Mutating a helical minibinder against a DUF4783 domain-containing protein

The target was a DUF4783 domain-containing protein from Chitinophagaceae, and the sequence used may represent one domain of it.

Target sequence: MKKILLLAGVVLSLLSFRVSGDADSIINALKDGNAEQLSQYFDNILDVKLPEKDEIKNVGKNQAGITLKSFFADNKVKGFELSSQREMGGTMYITGKLQAAAKSYNITLMMKSKADKMAIITVRIN

Starting minibinder, 91 residues: SLLIEILKKILKILSEILKSLPDSEEVQHKKFELEMMYYNLEDIEEIEKELEENDDDDSEELYFSYSSKMFQFIFDLISFIFNLISYIANQ

Backbone model:
């Protein structure tokens, strides 16, 4: 009987570790310089800020994806160094440095949890 | 509702306080936290509107969701204010 309770405890602990998948996938997409993989987590509408440009509010997911893919390709973004990640009441931000060919860019992602999925609502690159 | 409008005004006041502080990495992180609280308050406001549009008082899941999110927001707000005061006092 005690061995069955221990096994159940281990199984429940393993189930608990499955909660963080989307945030890890977003970080991995950034580390790979993979804008298309990252764009899969965009909300239907999001705000986009690129370096030397004014923020564009309420950009559609497809247009934001095209824009980000062009930025990553033009600057040869190859990697990402995580600086911070914080969650507050169902909203999360991730900050860090995109590692591009000529320089590093500061990037901030803000996202909401919707039905156990993360949806990116803001991308800011400076 | 009046409560949500009061909370939005509090967030605006905190935003102005942060604008008055010298730029730093910590001040920038506090600005991000304030943006997160604003987004969370908008979610609470949306739930409140759904409750008002539902004439059936047996929407217990919606009331529970509203209460849980409001409690969490108030806790986050109090914690943020305390941390901000502590930060300013240590400058």
């Amino acid at each position: 009987m005690k061995k069955i309770l221990l096994l159940a405890g281990v199984v429940l602990s393993l189930l608990s570790f499955r909660v963080s998948g989307d945030a890890d996938s977003i970080i991995n997409a950034l580390k790979d310089g993979n804008a298309e993989q990252l764009s899969q987590y965009f909300d239907n509408i999001l705000d986009v800020k690129l370096p030397e440009k004014d923020e564009i509010k309420n950009v559609g997911k497809n247009q934001a994806g095209i824009t980000l893919k062009s930025f990553f390709a033009d600057n040869k973004v190859k990697g990402f160094e995580l600086s911070s990640q914080r969650e507050m009441g169902g909203t999360m931000y991730i900050t860090g440095k995109l590692q591009a060919a000529a320089k590093s860019y500061n990037i901030t992602l803000m996202m909401k949890s919707k039905a156990d999925k993360m949806a990116i609502i803001t991308v800011r690159i400076n | 509702s009046l409560l949500i409008e009061i909370l939005k005004k509090i967030l605006k006041i905190l935003s102005e306080i942060l604008k008055s502080l010298p730029d730093s990495e910590e001040v920038q992180h506090k600005k991000f936290e304030l943006e997160m609280m604003y987004y969370n308050l908008e979610d609470i406001e949306e739930i409140e509107k759904e409750l008002e549009e539902n004439d059936d008082d047996d929407s217990e899941e919606l009331y529970f969701s509203y209460s849980s999110k409001m409690f969490q927001f108030i806790f986050d707000l109090i914690s943020f204010i305390f941390n901000l005061i502590s930060y300013i006092a240590n400058q």

The site lay mostly on the target's strands, with a loop at G89 and G90. It offered nonpolar and aromatic side chains (M88, Y93, M110, I121), small hydroxyl-bearing ones (S84, T91, T95, T108) and positive charges (R86, K112, R124). The binder faced it mainly through helix 2.

Every effect reported here rests on a computed assessment of a predicted interface, so neither structures nor outcomes were measured. Each mutant was made from, and compared with, the best design so far, called the reference. All mutations were in the binder.

1. The mutations were F to V at position 32, E to Q at 35 and M to Y at 36, all in helix 2. F32 had rested on target Y93, T95, T108 and M110, E35 on target M110 and R124, and M36 on target M88, T91, M92 and Y93. Predicted binding was greatly diminished. No reliable pose emerged, but valine may have left a gap, and glutamine could not replace the salt bridge to R124.

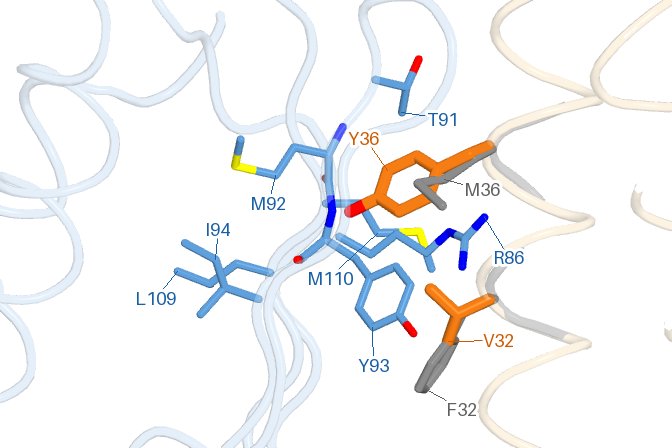
M36Y and F32V, laid onto the reference pose near target T91, Y93 and M110, with old side chains gray, new ones orange and target residues blue. The close-ups each come from a single predicted structure, whose polar contacts are dashed; the text counts only contacts that most of the models share.

2. This mutant changed H to W at position 29, D to Y at 43 and D to I at 76. H29 had hydrogen-bonded to target Y93, D43 had formed a salt bridge with target K112, and D76, in helix 3, had touched target M88. Modelled with the target, the variant seemed a much weaker binder. Its placement was uncertain, though losing the charge opposite K112 was a plausible cost.

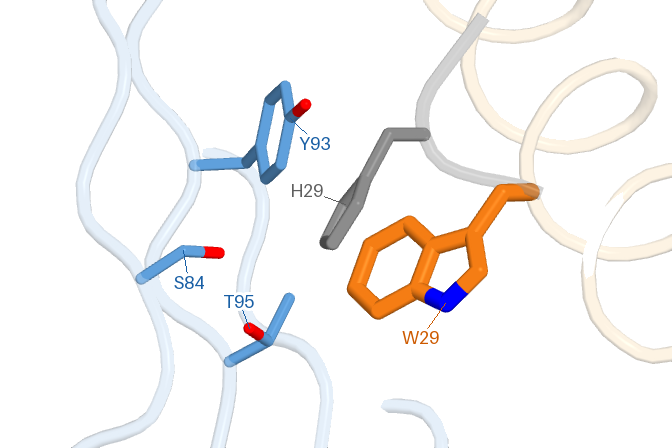
H29W beside target S84, Y93 and T95.

3. The changes were E to Q at position 35, M to K at 36 and M to W at 37. E35 had paired with target R124, and both methionines had lain against target M88. Carrying these, the predicted complex appeared far less stable than the reference. It had no dependable geometry. Removing an acid and adding a lysine probably suited this positively charged site poorly.

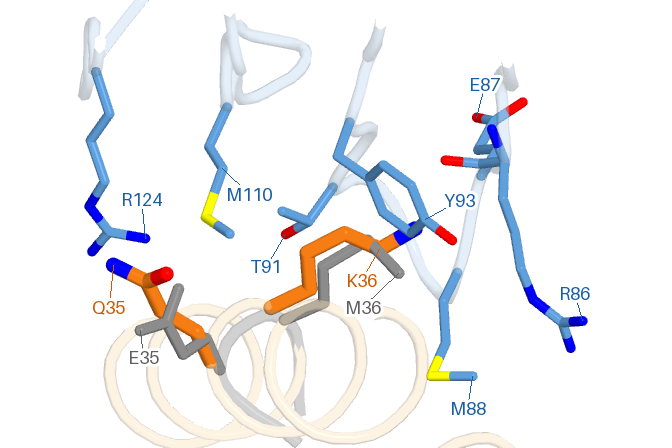
M36K and E35Q, overlaid on the reference pose near target R86, M88, Y93 and R124.

4. The mutations were P to E at position 22 and D to E at 23, in a loop, and E to D at 60, in helix 3. None of the old residues had kept contact with the target. Predicted binding was preserved, and the reference was retained. The new residues also stayed clear of the target, which probably explained the lack of effect.

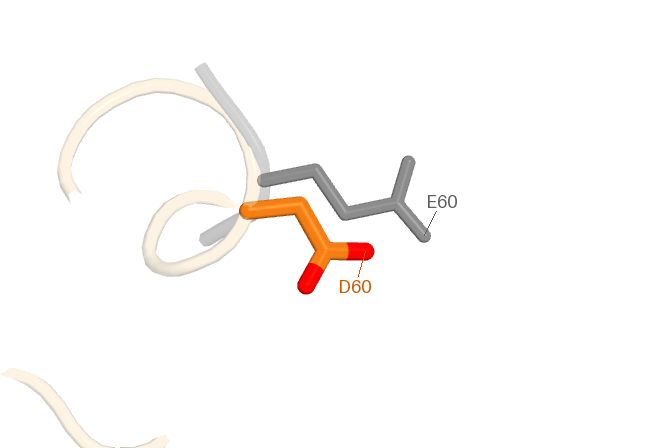
E60D, with the old binder laid onto the new pose and no target residue close enough to draw.

5. This mutant combined F to A at position 32, E to K at 33 and E to D at 35. F32 had covered the patch around target Y93, while E33 and E35 had formed salt bridges with target R86 and R124, respectively. The modelled variant was seemingly a far weaker binder. Its contacts could not be assigned. Alanine gave up most of a hydrophobic side chain, and lysine may have repelled R86.

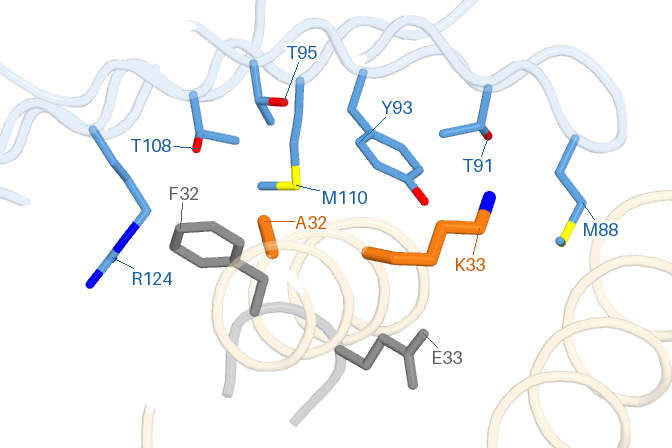
F32A and E33K with target M88, Y93, T108 and M110.

6. The changes were Y to S at position 39 and D to Y at 43. Y39 had leaned on target I121, and D43 had paired with target K112. With both mutations, the computed complex looked much less stable than the reference. No clear binding mode remained. Serine was perhaps too small and polar to cover I121, and tyrosine offered K112 no countercharge.

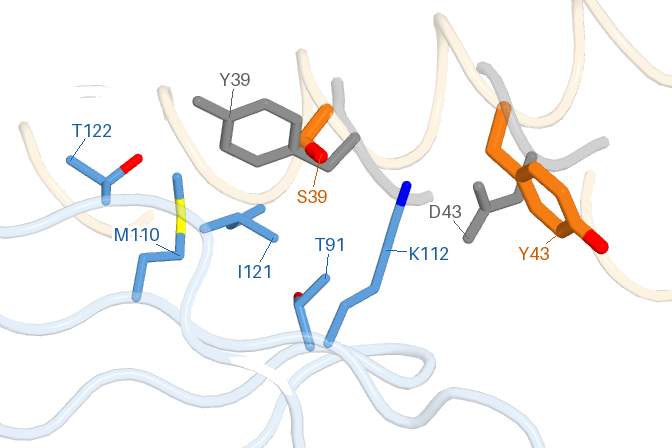
Y39S and D43Y near target K112, I121 and T122.

7. The mutations were E to H at position 35, M to Q at 36 and Q to D at 72. E35 had paired with target R124, M36 had sat among target M88, T91 and Y93, and Q72, in helix 3, had grazed target G89. Predicted binding fell sharply. The pose was unresolved, leaving the lost acid and the more polar residue at 36 as possible causes.

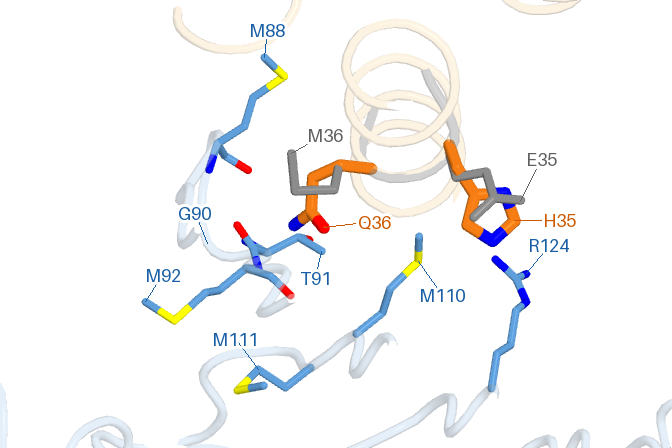
M36Q and E35H, placed on the reference pose beside target M88, T91, M110 and R124.

8. This mutant changed H to W at position 29, E to M at 33 and N to Q at 40. H29 had hydrogen-bonded to target Y93, E33 had paired with target R86, and N40 had hydrogen-bonded to target T91 and the M88 backbone. In the model, the variant seemed a weaker binder. It could not be placed reliably. Methionine removed a charge, and glutamine's extra carbon may have misaligned the amide at 40.

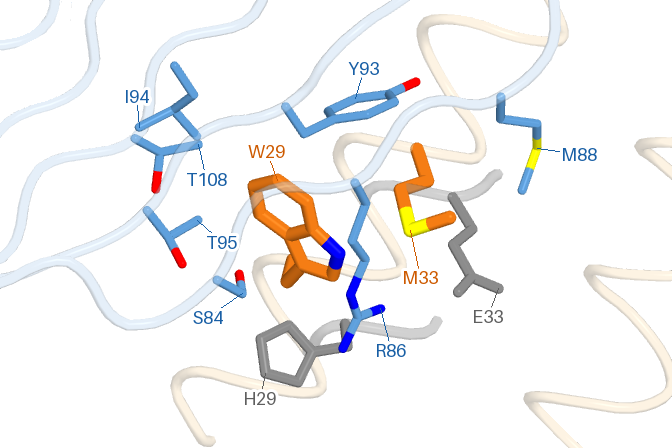
H29W and E33M near target S84, R86, M88 and Y93.

9. The changes were H to N at position 29, E to W at 33 and M to W at 36. H29 and M36 had both met target Y93, and E33 had met target R86 and M88. Carrying these, the predicted complex appeared less stable than the reference. Its arrangement was uncertain. The tryptophans may have crowded M88, although bulk alone could not explain why some mutants with smaller residues at 36 had fared worse.

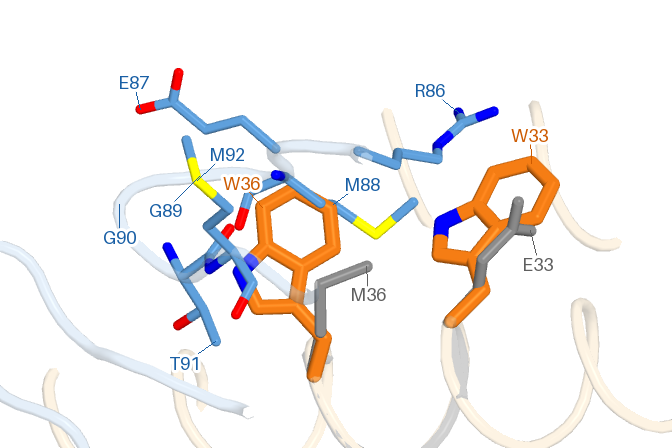
M36W and E33W, superimposed on the reference pose near target R86, M88 and T91.

10. The mutations were E to D at position 33 and M to R at 36. E33 had paired with target R86, and M36 had nestled against target M88 and Y93. Computed binding was strongly diminished. There was no trustworthy pose. Since aspartate kept the negative charge, arginine in a largely nonpolar spot near R86 was the likelier cause, though it was not tested alone.

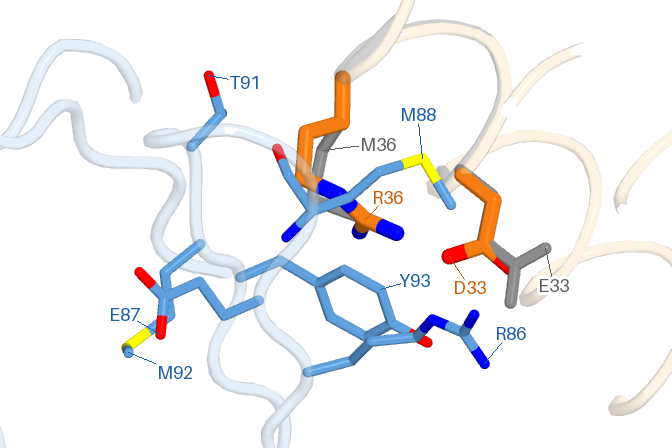
M36R and E33D, laid onto the reference pose with target R86, M88 and Y93.

11. This mutant combined E to I at position 35 with M to Y at 36. E35 had contacted target M110 and R124, and M36 had touched target M88 and T91 through Y93. The modelled variant seemed a much weaker binder. Its contacts were undetermined. Isoleucine could not form a salt bridge, and a rigid ring may have fitted less well than flexible methionine.

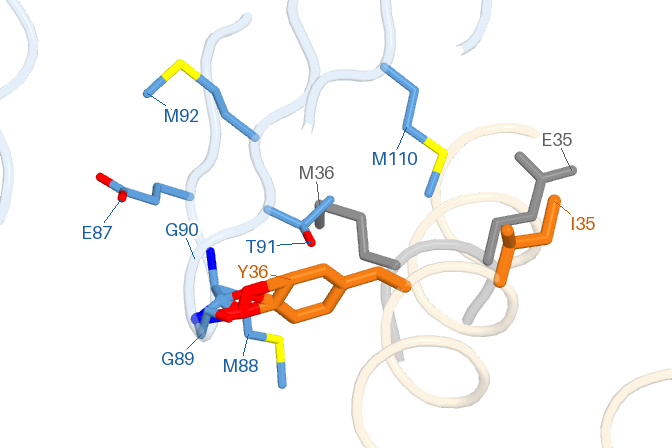
M36Y and E35I beside target M88, T91, M92 and M110.

12. The changes were E to K at position 33 and Y to F at 39. E33 had paired with target R86, and Y39 had rested on target I121. With these, the computed complex appeared less stable than the reference. No settled pose was found. Charge reversal opposite R86 was a plausible reason, but the missing hydroxyl at 39 could also have mattered.

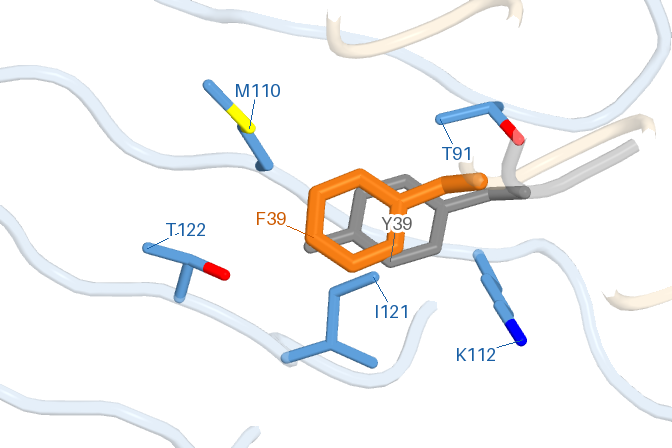
Y39F near target M110, K112, I121 and T122.

13. The mutations were F to L at position 32 and E to D at 33. F32 had covered target Y93, T95, T108 and M110, and E33 had met target R86 and M88. Predicted binding was greatly enhanced, and this mutant became the reference. L32 touched only Y93 and T108, while D33 kept the R86 salt bridge and the M88 contact. Binder H29 lost its hydrogen bond to target Y93, and binder E35 left target M110. In this design, binder M36 also reached target R86 and E87, and binder Y39 hydrogen-bonded to target T122. The smaller side chains may have let the helix seat better, but neither mutation could be credited alone.

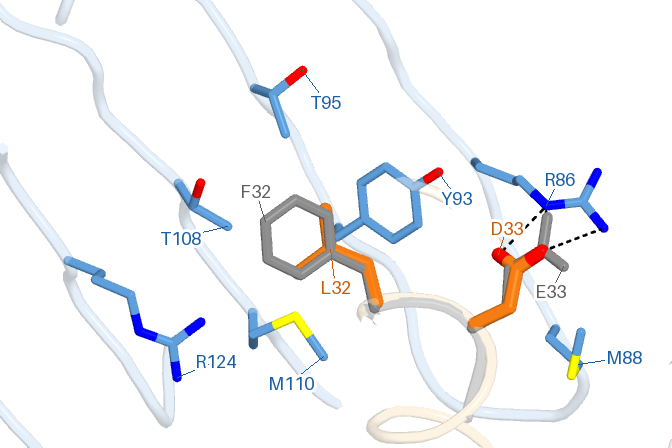
F32L and E33D with target R86, M88, Y93 and T108.

14. This mutant changed H to Q at position 29 and L to I at 32. Both old residues had lain against target Y93, and L32 also against target T108. Modelled in the complex, the variant seemed a far weaker binder. Q29 only brushed target S84 and Y93, and I32 kept Y93 but lost T108, although binder E35 regained target M110. Looser packing at this end of the helix was the likely cost, perhaps partly because isoleucine branches closer to the backbone than leucine.

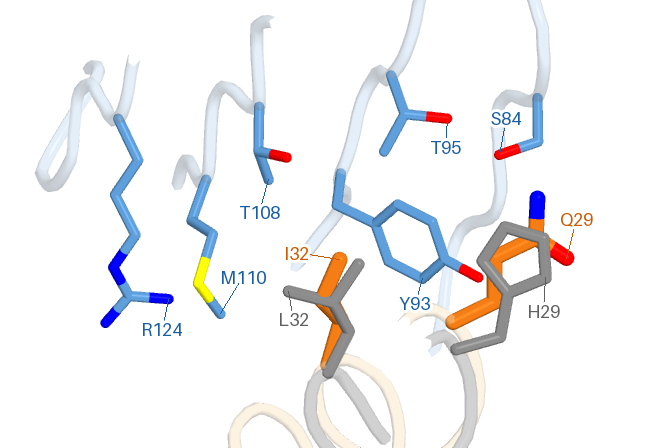
L32I and H29Q beside target S84, Y93 and T108.

15. The changes were M to L at position 37 and E to K at 46, both in helix 2. M37 had touched target M88, while E46 had no lasting partner on the target. Carrying these, the predicted complex appeared about as stable as the reference, and they were not kept. L37 still met M88, suggesting that another aliphatic residue could serve there. K46 came near the like-charged target K112, and binder D33 lost its packing against target R86, with no evident net penalty.

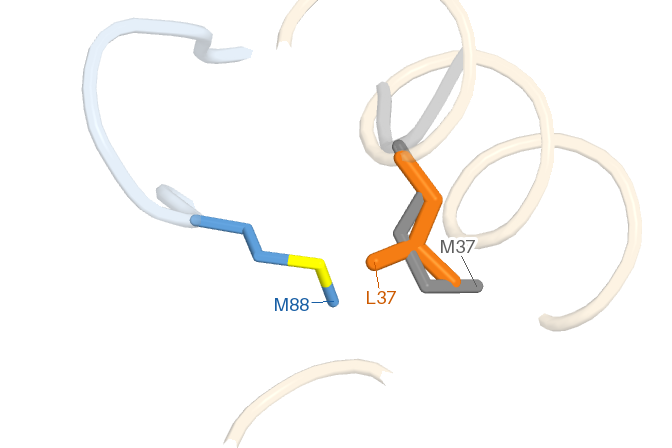
M37L next to target M88.

16. The mutations were H to M at position 29, M to Q at 36 and D to N at 43. H29 had touched target Y93, M36 had spanned target R86 through M88 and T91 through Y93, and D43 had paired with target K112. Predicted binding was greatly diminished. M29 kept Y93, but N43 held no steady contact. Q36 lay against target M88, Y93 and M110 and hydrogen-bonded to T91 and the R86 and T91 backbones. Binder D33 gained a hydrogen bond to Y93, and binder E35 touched M110. These gains apparently did not repay the lost salt bridge and the cost of taking an amide out of water.

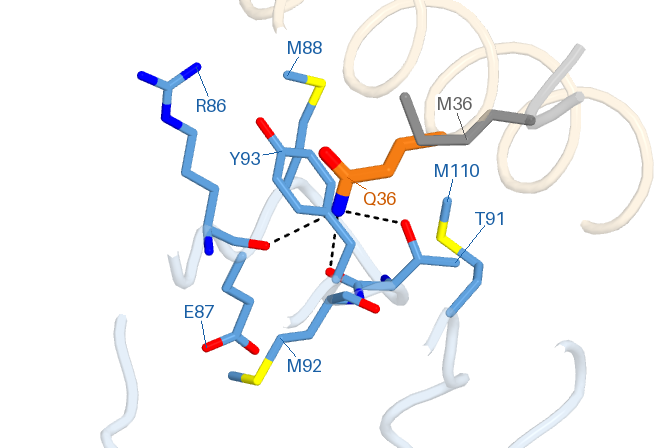
M36Q among target R86, M88, T91, Y93 and M110.

17. This mutant combined M to Q at position 36, Y to F at 39 and D to M at 76. M36 and D76 had both touched target M88, while Y39 had met target M110, K112 and I121 and hydrogen-bonded to T122. The modelled variant was seemingly a much weaker binder. Its position was poorly defined. Suspicion again fell on glutamine at 36, shared with mutants 7 and 16 but never isolated.

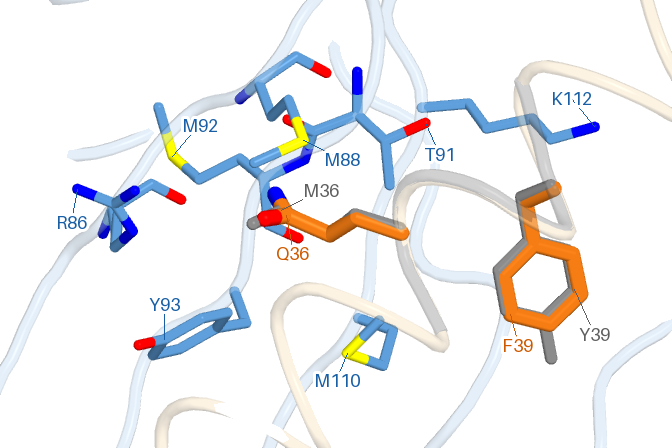
M36Q and Y39F, overlaid on the reference pose near target M88, Y93, M110 and K112.

18. The changes were D to V at position 33 and M to R at 36. D33 had formed the salt bridge to target R86, and M36 had filled the space by target M88 and Y93. With both, the computed complex appeared far less stable than the reference. No credible pose resulted. Removing an acid while adding a positive charge near R86 probably turned attraction into repulsion.

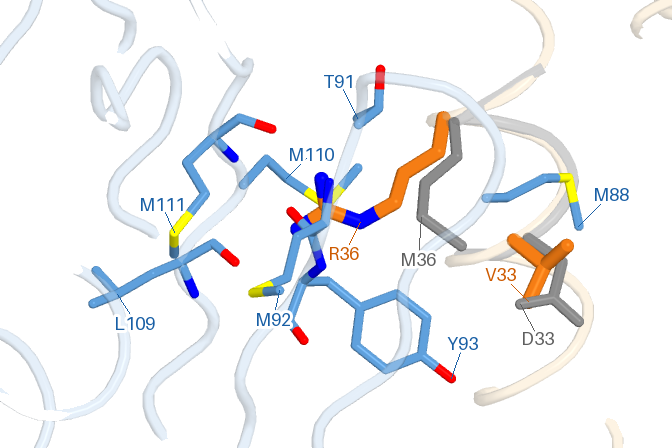
M36R and D33V, placed on the reference pose beside target M88, T91, Y93 and M110.

19. The mutations were H to F at position 29, Y to I at 39 and N to G at 54. H29 had touched target Y93, Y39 had contacted target M110, K112, I121 and T122, and N54, in a loop, had no steady target contact. Predicted binding was enhanced, and this mutant became the reference. F29 rested on target S84, and I39 lay against target T91, K112 and I121, without the T122 hydrogen bond. G54 stayed off the target. Better nonpolar fit at 29 or 39 may have helped, though an effect of glycine on the loop could not be excluded.

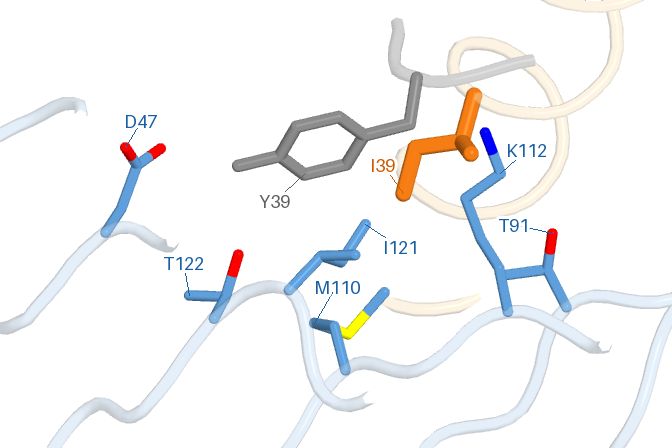
Y39I with target T91, K112, I121 and T122.

The best design was mutant 19, predicted to bind far better than the start. It carried L32 and D33 from mutant 13, together with F29, I39 and G54.

Final sequence: SLLIEILKKILKILSEILKSLPDSEEVQFKKLDLEMMYINLEDIEEIEKELEEGDDDDSEELYFSYSSKMFQFIFDLISFIFNLISYIANQ

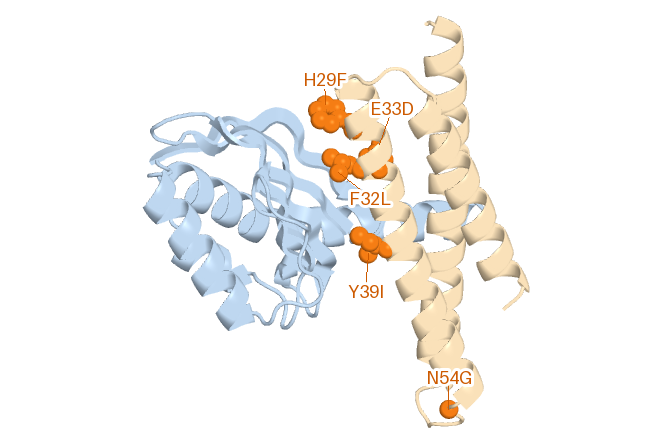
The whole final complex, with the target pale blue, the binder pale orange and side chains that differ from the start as orange spheres.

The predictions favored a helix that laid medium-sized nonpolar side chains on the target's strands and met the surrounding positive charges with acids. Because mutations always came in groups, each positional preference remained an inference. The nonpolar center was binder M36 against target M88 and T91 through Y93, flanked by binder L32 on target Y93 and T108, and binder I39 on target T91, K112 and I121. Methionine or leucine at 37 covered M88, as did binder D76, and phenylalanine at 29 met target S84. Binder D33, E35 and D43 paired with target R86, R124 and K112, respectively, while the amide of binder N40 hydrogen-bonded to target T91 and the M88 backbone.

The predictions disfavored every mutant that put a charged, polar or aromatic residue at binder position 36, removed the acid at 33, 35 or 43, or placed alanine or a beta-branched residue at 32. Extra bulk and extra hydrogen bonds did not reliably help, and the favored designs adjusted nonpolar shape while keeping M36 and the salt bridges.